Substitutions in a minibinder against the bacterial ribonuclease P protein

The target was the protein component of bacterial ribonuclease P, the enzyme that trims the 5′ leader from precursor tRNA. Its site combined a largely hydrophobic stretch of β-sheet with neighbouring helices and loops rich in lysine and arginine.

Target sequence: MLAKYYKLNIAEFIKKRPSFVKKGPFFAVKIAANGLSYSRFGVVVGKKVNKRATERNKIKRIFYEAIRVRNLQNIAGNDVLIIVYPEINQFAREEVIKAVKGYEFV

Starting binder, 64 residues: MTLEELEEIRNAIFGIIHSIMMPMLEKAEKEGDIDEYLEVITIQTRLEVKTNEVLDEIYRRLNQ

A model of the two together, with the target as the first chain:
């Protein structure tokens, strides 16, 4: 599980008006410089993806675990917001995990 | 579609984001409306992806 220190404050991030956006297969990634020796990550999963908070949290954990295992939080300088789309429901769990594990967030 | 038309589309999308959606985010934040805040972020991000596609086509035409 990704340590709390590496988790992004989404409201503060949005106030920085980040301009970099990357497309994934069922999500998008917004990136801003943070001036730190490490990176921070946040994941947005809205109610249109799933009505149940427990299911939304399971989706978030897929992203955070992939980040932690690859040590992406130890790369300097990036605040990263991941926005998950309802299109994720068109993919099997194993396809989701594979796509997330292989994506270059930073 | 002409380069001028692509630029008009870019400007229109940019206008929607800055004149409509950013004020909606500010209002949702001030009111503590988390669901609205996340919804607007999601929609705005889809528009930003489209802006990048328009910019890519503009660059392609300028480099011909």
């Amino acid at each position: 599980m990704l340590a709390k220190y590496y988790k992004l404050n989404i409201a503060e991030f949005i106030k920085k008006r980040p301009s970099f956006v990357k497309k994934g297969p069922f999500f998008a990634v917004k990136i801003a410089a943070n001036g730190l020796s490490y990176s921070r990550f946040g994941v947005v999963v809205g109610k249109k993806v799933n009505k149940r908070a427990t299911e939304r949290n399971k989706i978030k954990r897929i992203f955070y675990e992939a980040i932690r295992v690859r040590n992406l939080q130890n790369i300097a300088g990036n605040d990263v917001l991941i926005i998950v789309y309802p299109e994720i429901n068109q993919f099997a769990r194993e396809e989701v995990i594979k796509a997330v594990k292989g994506y270059e967030f930073v | 579609m002409t380069l001028e038309e692509l630029e008009e589309i870019r400007n229109a999308i940019f206008g929607i984001i800055h004149s409509i959606m950013m004020p909606m985010l500010e209002k949702a934040e001030k009111e503590g409306d988390i669901d609205e805040y996340l919804e607007v972020i999601t929609i705005q991000t889809r528009l930003e992806v489209k802006t990048n596609e328009v910019l890519d086509e503009i660059y392609r035409r300028l480099n011909q």

All structures and binding changes were computed predictions, not measurements. Each mutant was built on the best design so far, called the parent, and compared with it.

The starting binder met the target mainly through helix 2. Its Tyr37, Leu38, Ile41, Thr42 and Thr45 covered a patch that included target Ile14, Val44, Ile83 and Tyr85, with salt bridges around it.

The first mutant, p.Asp35Glu, lengthened a helix 2 aspartate that lay against target Lys47 and formed a salt bridge with it. Predicted affinity was maintained, and the starting design stayed the parent. Glu35 still touched Lys47 but lost the bridge, while a backbone hydrogen bond appeared between binder Arg46 and target Tyr85. The two changes may have offset each other.

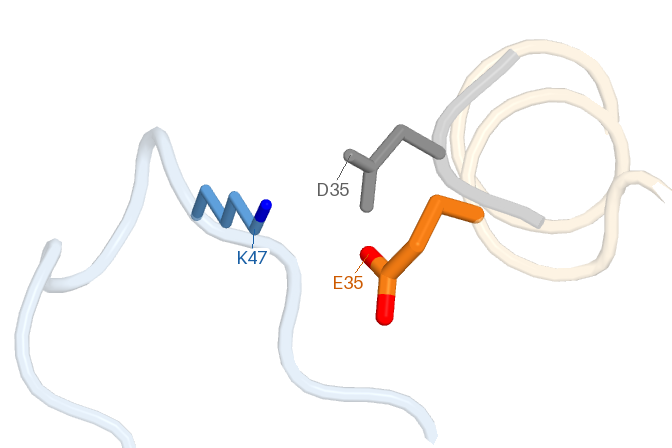
Close-up of p.Asp35Glu beside target Lys47, with the old side chain gray, the new one orange and the target residue blue. These views use one predicted model apiece and draw its polar contacts as dashes; the text counts only contacts that most of the models share.

In p.Arg46Pro/p.Glu48Asp, two helix 2 residues changed. Arg46 had rested on target Tyr85 and paired with Glu87, and Glu48 had paired with target Lys30. The substitutions were predicted to make a looser binder and were dropped. The mutant could not be placed reliably on the target. Proline may have distorted the helix, or the shorter aspartate may have fallen short of Lys30.

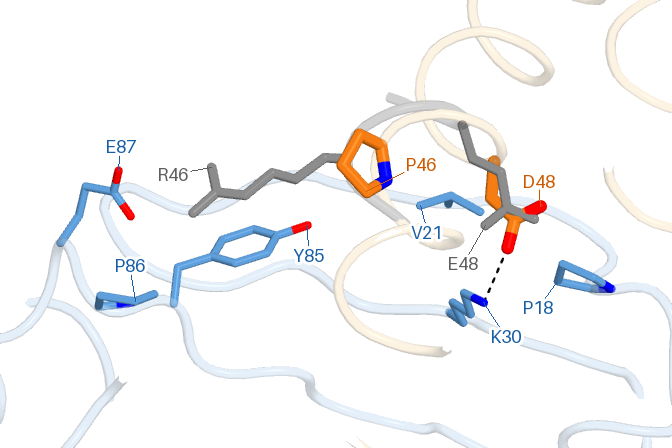
p.Arg46Pro/p.Glu48Asp with target Lys30, Tyr85 and Glu87.

The mutant p.Glu26Ser/p.Glu48Met replaced a helix 1 glutamate that had no lasting target contact, along with the partner of target Lys30. The modelled binder gripped the target worse, and the parent was kept. No dependable bound arrangement emerged. Methionine cannot form a salt bridge, a plausible cause, although an effect of Ser26 could not be excluded.

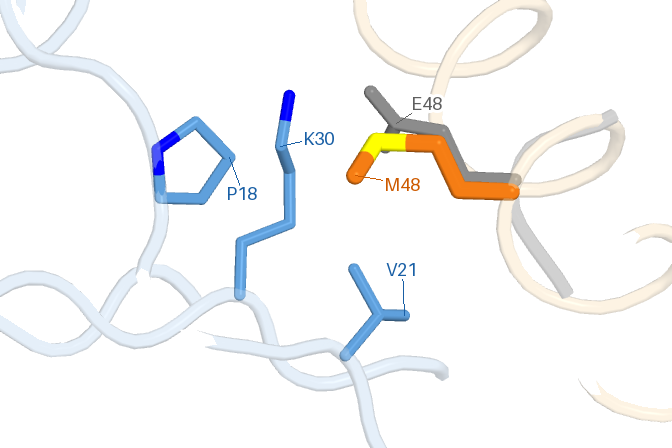
p.Glu48Met with target Pro18, Val21 and Lys30.

Next, p.Arg46Val/p.Glu48Lys again replaced the partners of target Glu87 and Lys30. This weakened predicted affinity and was set aside. The binder's position was uncertain. Valine could not pair with Glu87, and a lysine facing Lys30 would probably be repelled, so either substitution could have contributed.

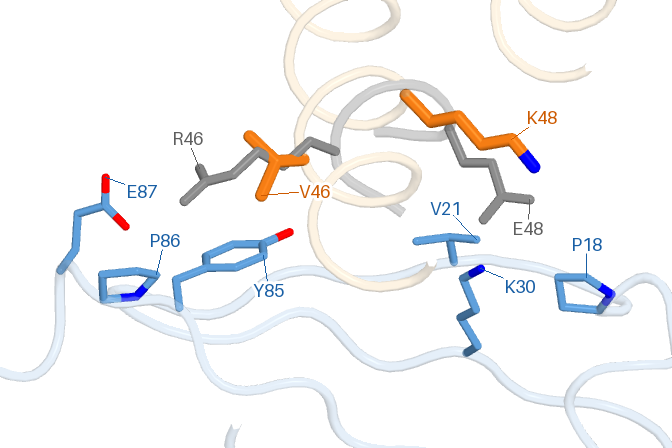
p.Arg46Val/p.Glu48Lys near target Lys30, Tyr85 and Glu87.

The substitution p.Tyr37His changed a helix 2 ring that sat against target Ile14. It was computed to be favorable for binding, and this mutant became the parent. His37 kept the Ile14 contact. Elsewhere, binder Glu53 gained a salt bridge to target Lys23, and binder Glu29 lost its bridge to target Lys15. The smaller ring may have let the helix settle differently along the sheet.

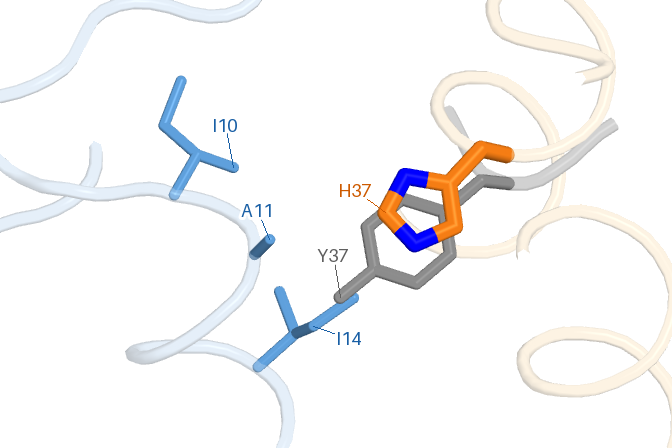
p.Tyr37His beside target Ile10, Ala11 and Ile14.

In p.Glu29Pro/p.Glu39Asp, the helix 1 glutamate had only grazed target Lys15, whereas the helix 2 glutamate had lain along target Lys48 in a salt bridge. Predicted affinity held about level, and the parent was retained. Pro29 made no steady contact, and Asp39 kept the bridge without the packing. Binder Ile41 gained contact with target Ile83 as His37 lost target Ile14. A shorter acid apparently sufficed opposite Lys48.

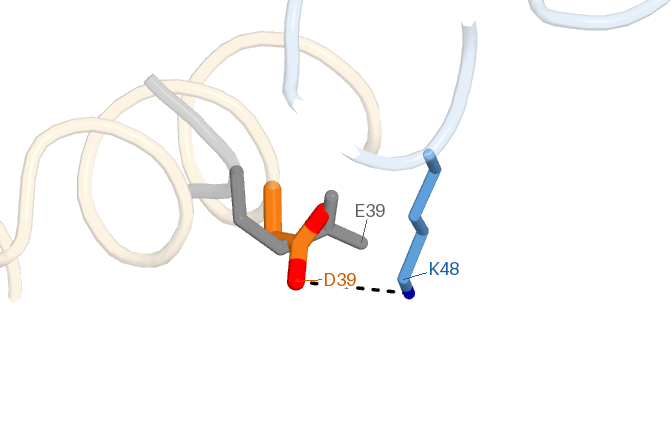
p.Glu39Asp opposite target Lys48.

The mutant p.Val49Trp enlarged a helix 2 valine that leaned on target Lys23. It was predicted to be a far looser binder and was discarded. No trustworthy complex was obtained. The indole probably needed more room than was available between helix and sheet.

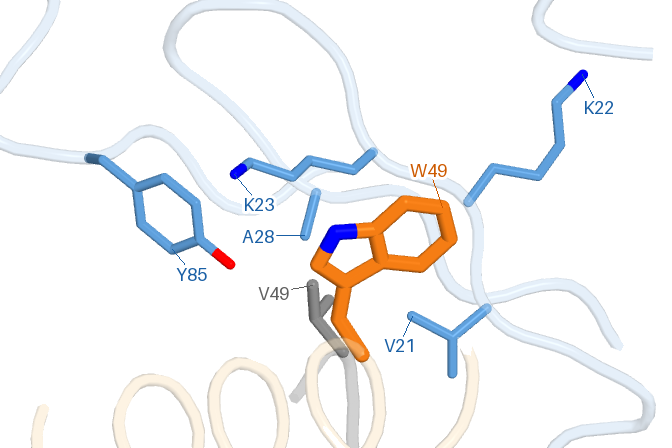
p.Val49Trp among target Val21, Lys23, Ala28 and Tyr85.

The pair p.Ile17Leu/p.His37Tyr altered a helix 1 residue with no steady target contact and restored tyrosine where histidine had touched target Ile14. The modelled grip was worse, so the parent stood. Leu17 likewise made no steady contact, and Tyr37 only brushed target Ile10, Ala11 and Ile14. Binder Asn52 lost its hydrogen bond to the backbone of target Val21. This agreed with the earlier preference for histidine, though Leu17 may have contributed.

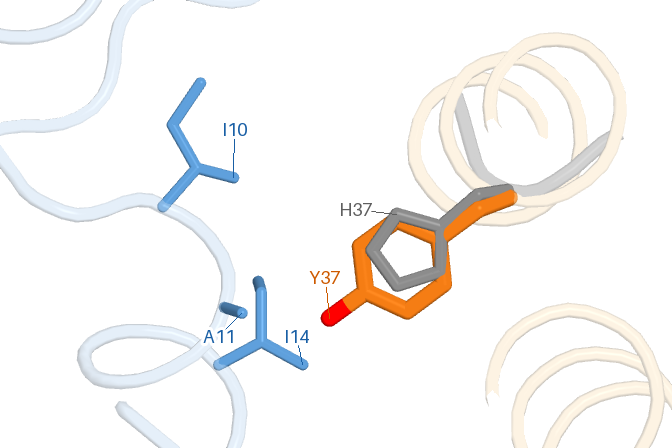
p.His37Tyr beside target Ile10, Ala11 and Ile14.

Two leucines changed in p.Leu25Ile/p.Leu38Lys. Leu25 in helix 1 had contacted target Ile14, and Leu38 in helix 2 had contacted target Val44. The pair greatly weakened predicted affinity and was not kept. With no reliable placement of the binder, contacts could not show how the loss divided between them.

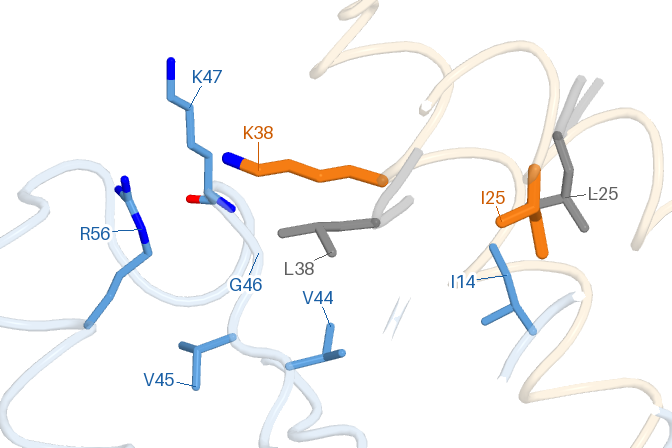
p.Leu25Ile/p.Leu38Lys laid onto the parent's pose, with target Ile14, Val44 and Arg56.

In p.Leu38Trp/p.Asn52Leu, the leucine on target Val44 changed together with the helix 2 asparagine that bonded to the backbone of target Val21. The combination was computed to be neutral for binding and was not adopted. Trp38 spread across target Val44, Val45 and Lys60, Leu52 rested on Val21, and binder Glu29 regained its bridge to target Lys15. These gains may have balanced the lost hydrogen bond.

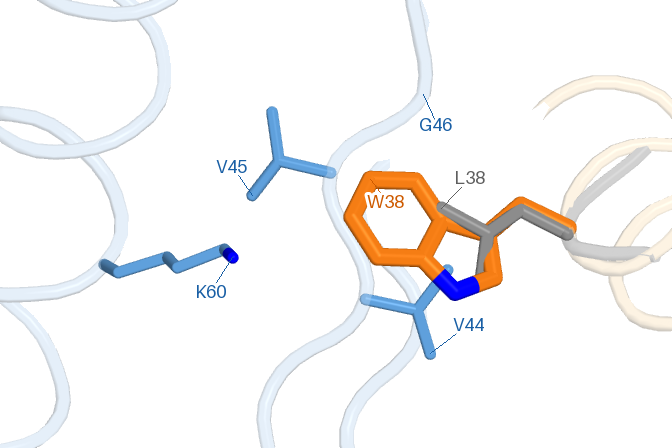
p.Leu38Trp with target Val44, Val45, Gly46 and Lys60.

Then p.Leu38Lys alone replaced the leucine on target Val44. Predicted affinity fell sharply, and the parent was kept. The bound arrangement was unresolved, but this substitution was enough for a large loss in this parent. Its lysine may have found no favorable placement for a charge between Val44 and the nearby basic target residues.

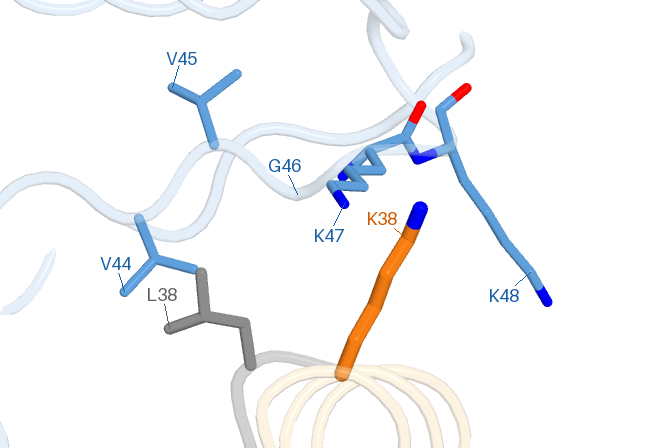
p.Leu38Lys laid onto the parent's pose, with target Val44 through Lys48.

The substitution p.Glu53Arg reversed the charge of the helix 2 residue paired with target Lys23. The binder was predicted to be neither tighter nor looser, and the parent remained. Arg53 sat near the like-charged Lys23, while binder His18 gained a hydrogen bond to the backbone of target Lys15. Either the bridge was worth little or the new bond compensated.

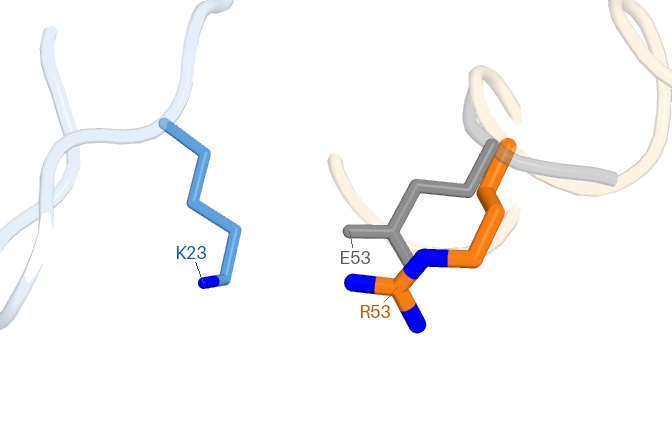
p.Glu53Arg opposite target Lys23.

In p.Gln44Arg/p.Glu48Gln, both on helix 2, Gln44 had skimmed target Lys30, and Glu48 had bridged to it while touching target Val21. The modelled binder gripped far worse, and the pair was dropped. No convincing complex formed. Adding a positive charge and removing a negative one beside Lys30 probably turned attraction into repulsion, but the two effects were not separated.

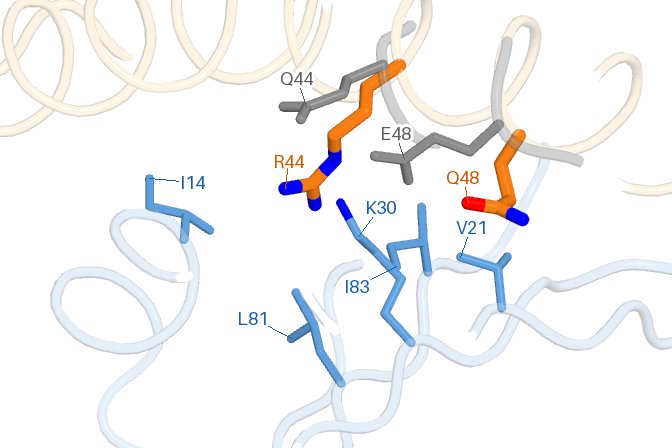
p.Gln44Arg/p.Glu48Gln laid onto the parent's pose, with target Val21, Lys30 and Ile83.

The mutant p.Ser19Asp/p.Glu29Lys changed helix 1, where Ser19 had no lasting target contact and Glu29 grazed target Lys15. It improved predicted affinity and became the parent, with His37 carried along. Asp19 made no steady contact either, and Lys29 only brushed target Ala11. The contacts did not explain the gain.

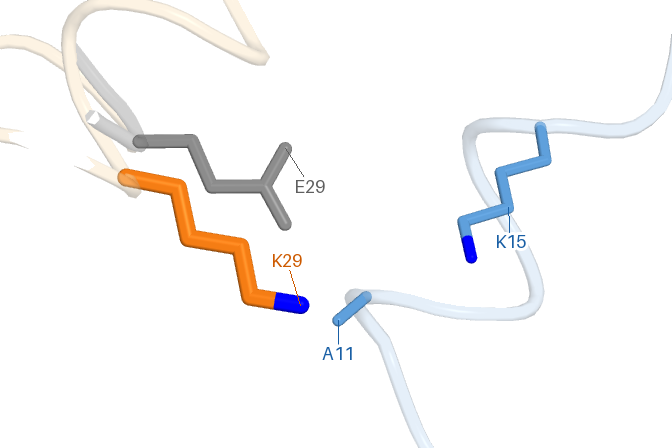
p.Glu29Lys near target Ala11 and Lys15.

Next, p.Arg46Lys replaced the arginine that lay on target Tyr85 and paired with Glu87. It was computed to be unfavorable for binding, so arginine stayed. Lys46 kept the Tyr85 contact but lost the salt bridge. Positive charge alone seemed insufficient, perhaps because reaching Glu87 took arginine's length and broad guanidinium group.

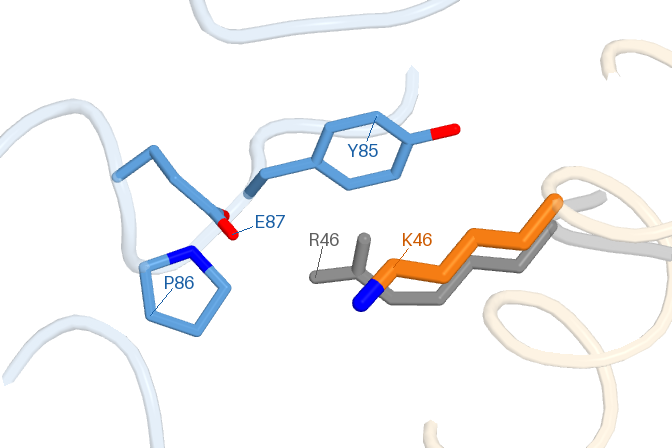
p.Arg46Lys with target Tyr85, Pro86 and Glu87.

In p.Met22Gln/p.Leu38Lys, Met22 of helix 1 had lightly touched target Ile14, and Leu38 had covered target Val44 and Gly46. Predicted affinity rose greatly, and both substitutions passed into the new parent. Gln22 grazed target Ile14 and Lys15. Lys38 kept the leucine's contacts and hydrogen-bonded to the backbone of target Val45, despite the nearby positive charges of Arg56 and Lys60. Binder Ile41 also reached target Val44, and Thr45 bonded to target Lys30.

The same lysine had caused a large predicted loss before, so its effect evidently depended on Gln22, the inherited Asp19 and Lys29, or some combination. That background may have let its hydrocarbon stem pack while its amine found the backbone. Neither new substitution could be credited alone.

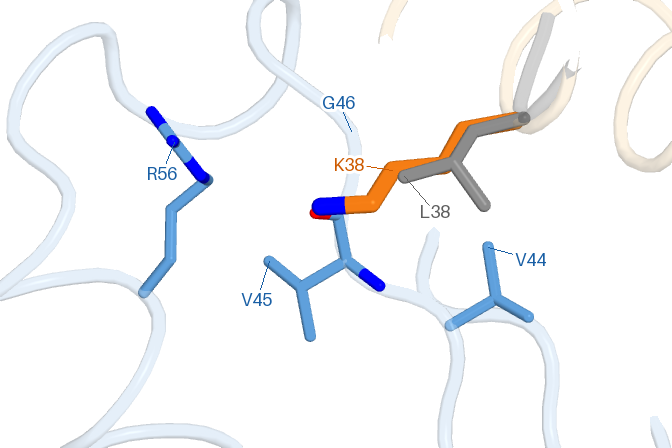
p.Leu38Lys with target Val44, Val45, Gly46 and Arg56.

The pair p.Lys38Tyr/p.Glu53Gln replaced that backbone-bonded lysine and the glutamate paired with target Lys23. The mutant was expected to bind about as tightly as the parent and was not carried forward. Tyr38 lay across target Val44, Val45 and Gly46, Gln53 scarcely reached Lys23, and binder His37 gained contact with target Ala11. Ring packing and relief of charge repulsion may have made up for the lost polar contacts.

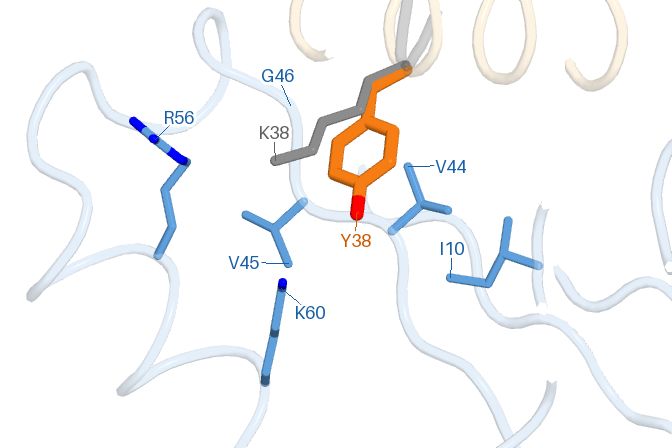
p.Lys38Tyr with target Val44, Val45, Gly46, Arg56 and Lys60.

The substitution p.His18Asp changed a helix 1 histidine that nestled against target Lys15 and Arg17 and hydrogen-bonded to the Lys15 backbone. The modelled grip was far worse, and histidine was retained. The binder had no well-defined position. Although an acid might seem suited to these basic neighbours, aspartate probably could not reproduce the ring's packing or donate a hydrogen bond.

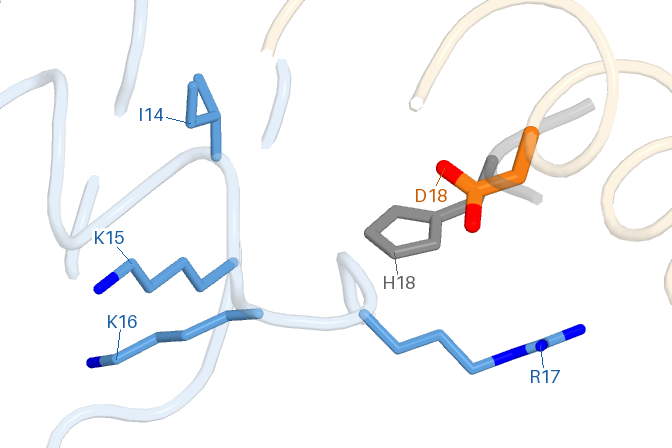
p.His18Asp beside target Ile14, Lys15, Lys16 and Arg17.

The best design overall was p.Ser19Asp/p.Met22Gln/p.Glu29Lys/p.Tyr37His/p.Leu38Lys, predicted to bind far better than the starting binder, with a confidently modelled interface.

Final sequence: MTLEELEEIRNAIFGIIHDIMQPMLEKAKKEGDIDEHKEVITIQTRLEVKTNEVLDEIYRRLNQ

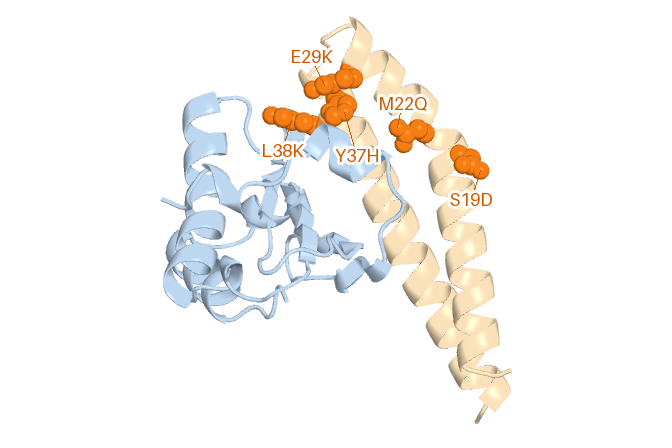
The whole final complex, with the target pale blue, the binder pale orange and the side chains that differ from the start as orange spheres.

Overall, the predictions favored a helix laid closely on the sheet, with binder Ile41, Thr42 and Thr45 covering target Ile14, Val44, Ile83 and Tyr85, though these three positions were never varied. They preferred arginine to lysine at 46, opposite target Glu87, and compact valine to tryptophan at 49. Histidine was favored at 37, against target Ile14, and at 18, against target Lys15 and Arg17. Glutamate at 48, opposite target Lys30, also looked important: every mutant lacking it fared worse, although each carried a second substitution.

Binder positions 35, 39 and 53 were more forgiving. Position 38 accepted leucine, tryptophan or tyrosine over target Val44, while lysine was favored only alongside Asp19, Gln22 and Lys29. The predictions argued against bulk at 49, aspartate at 18, loss of the acid facing Lys30, and moving Lys38 into another background without checking it again. On this basic surface, they appeared to favor well-placed side chains over simply adding negative charge.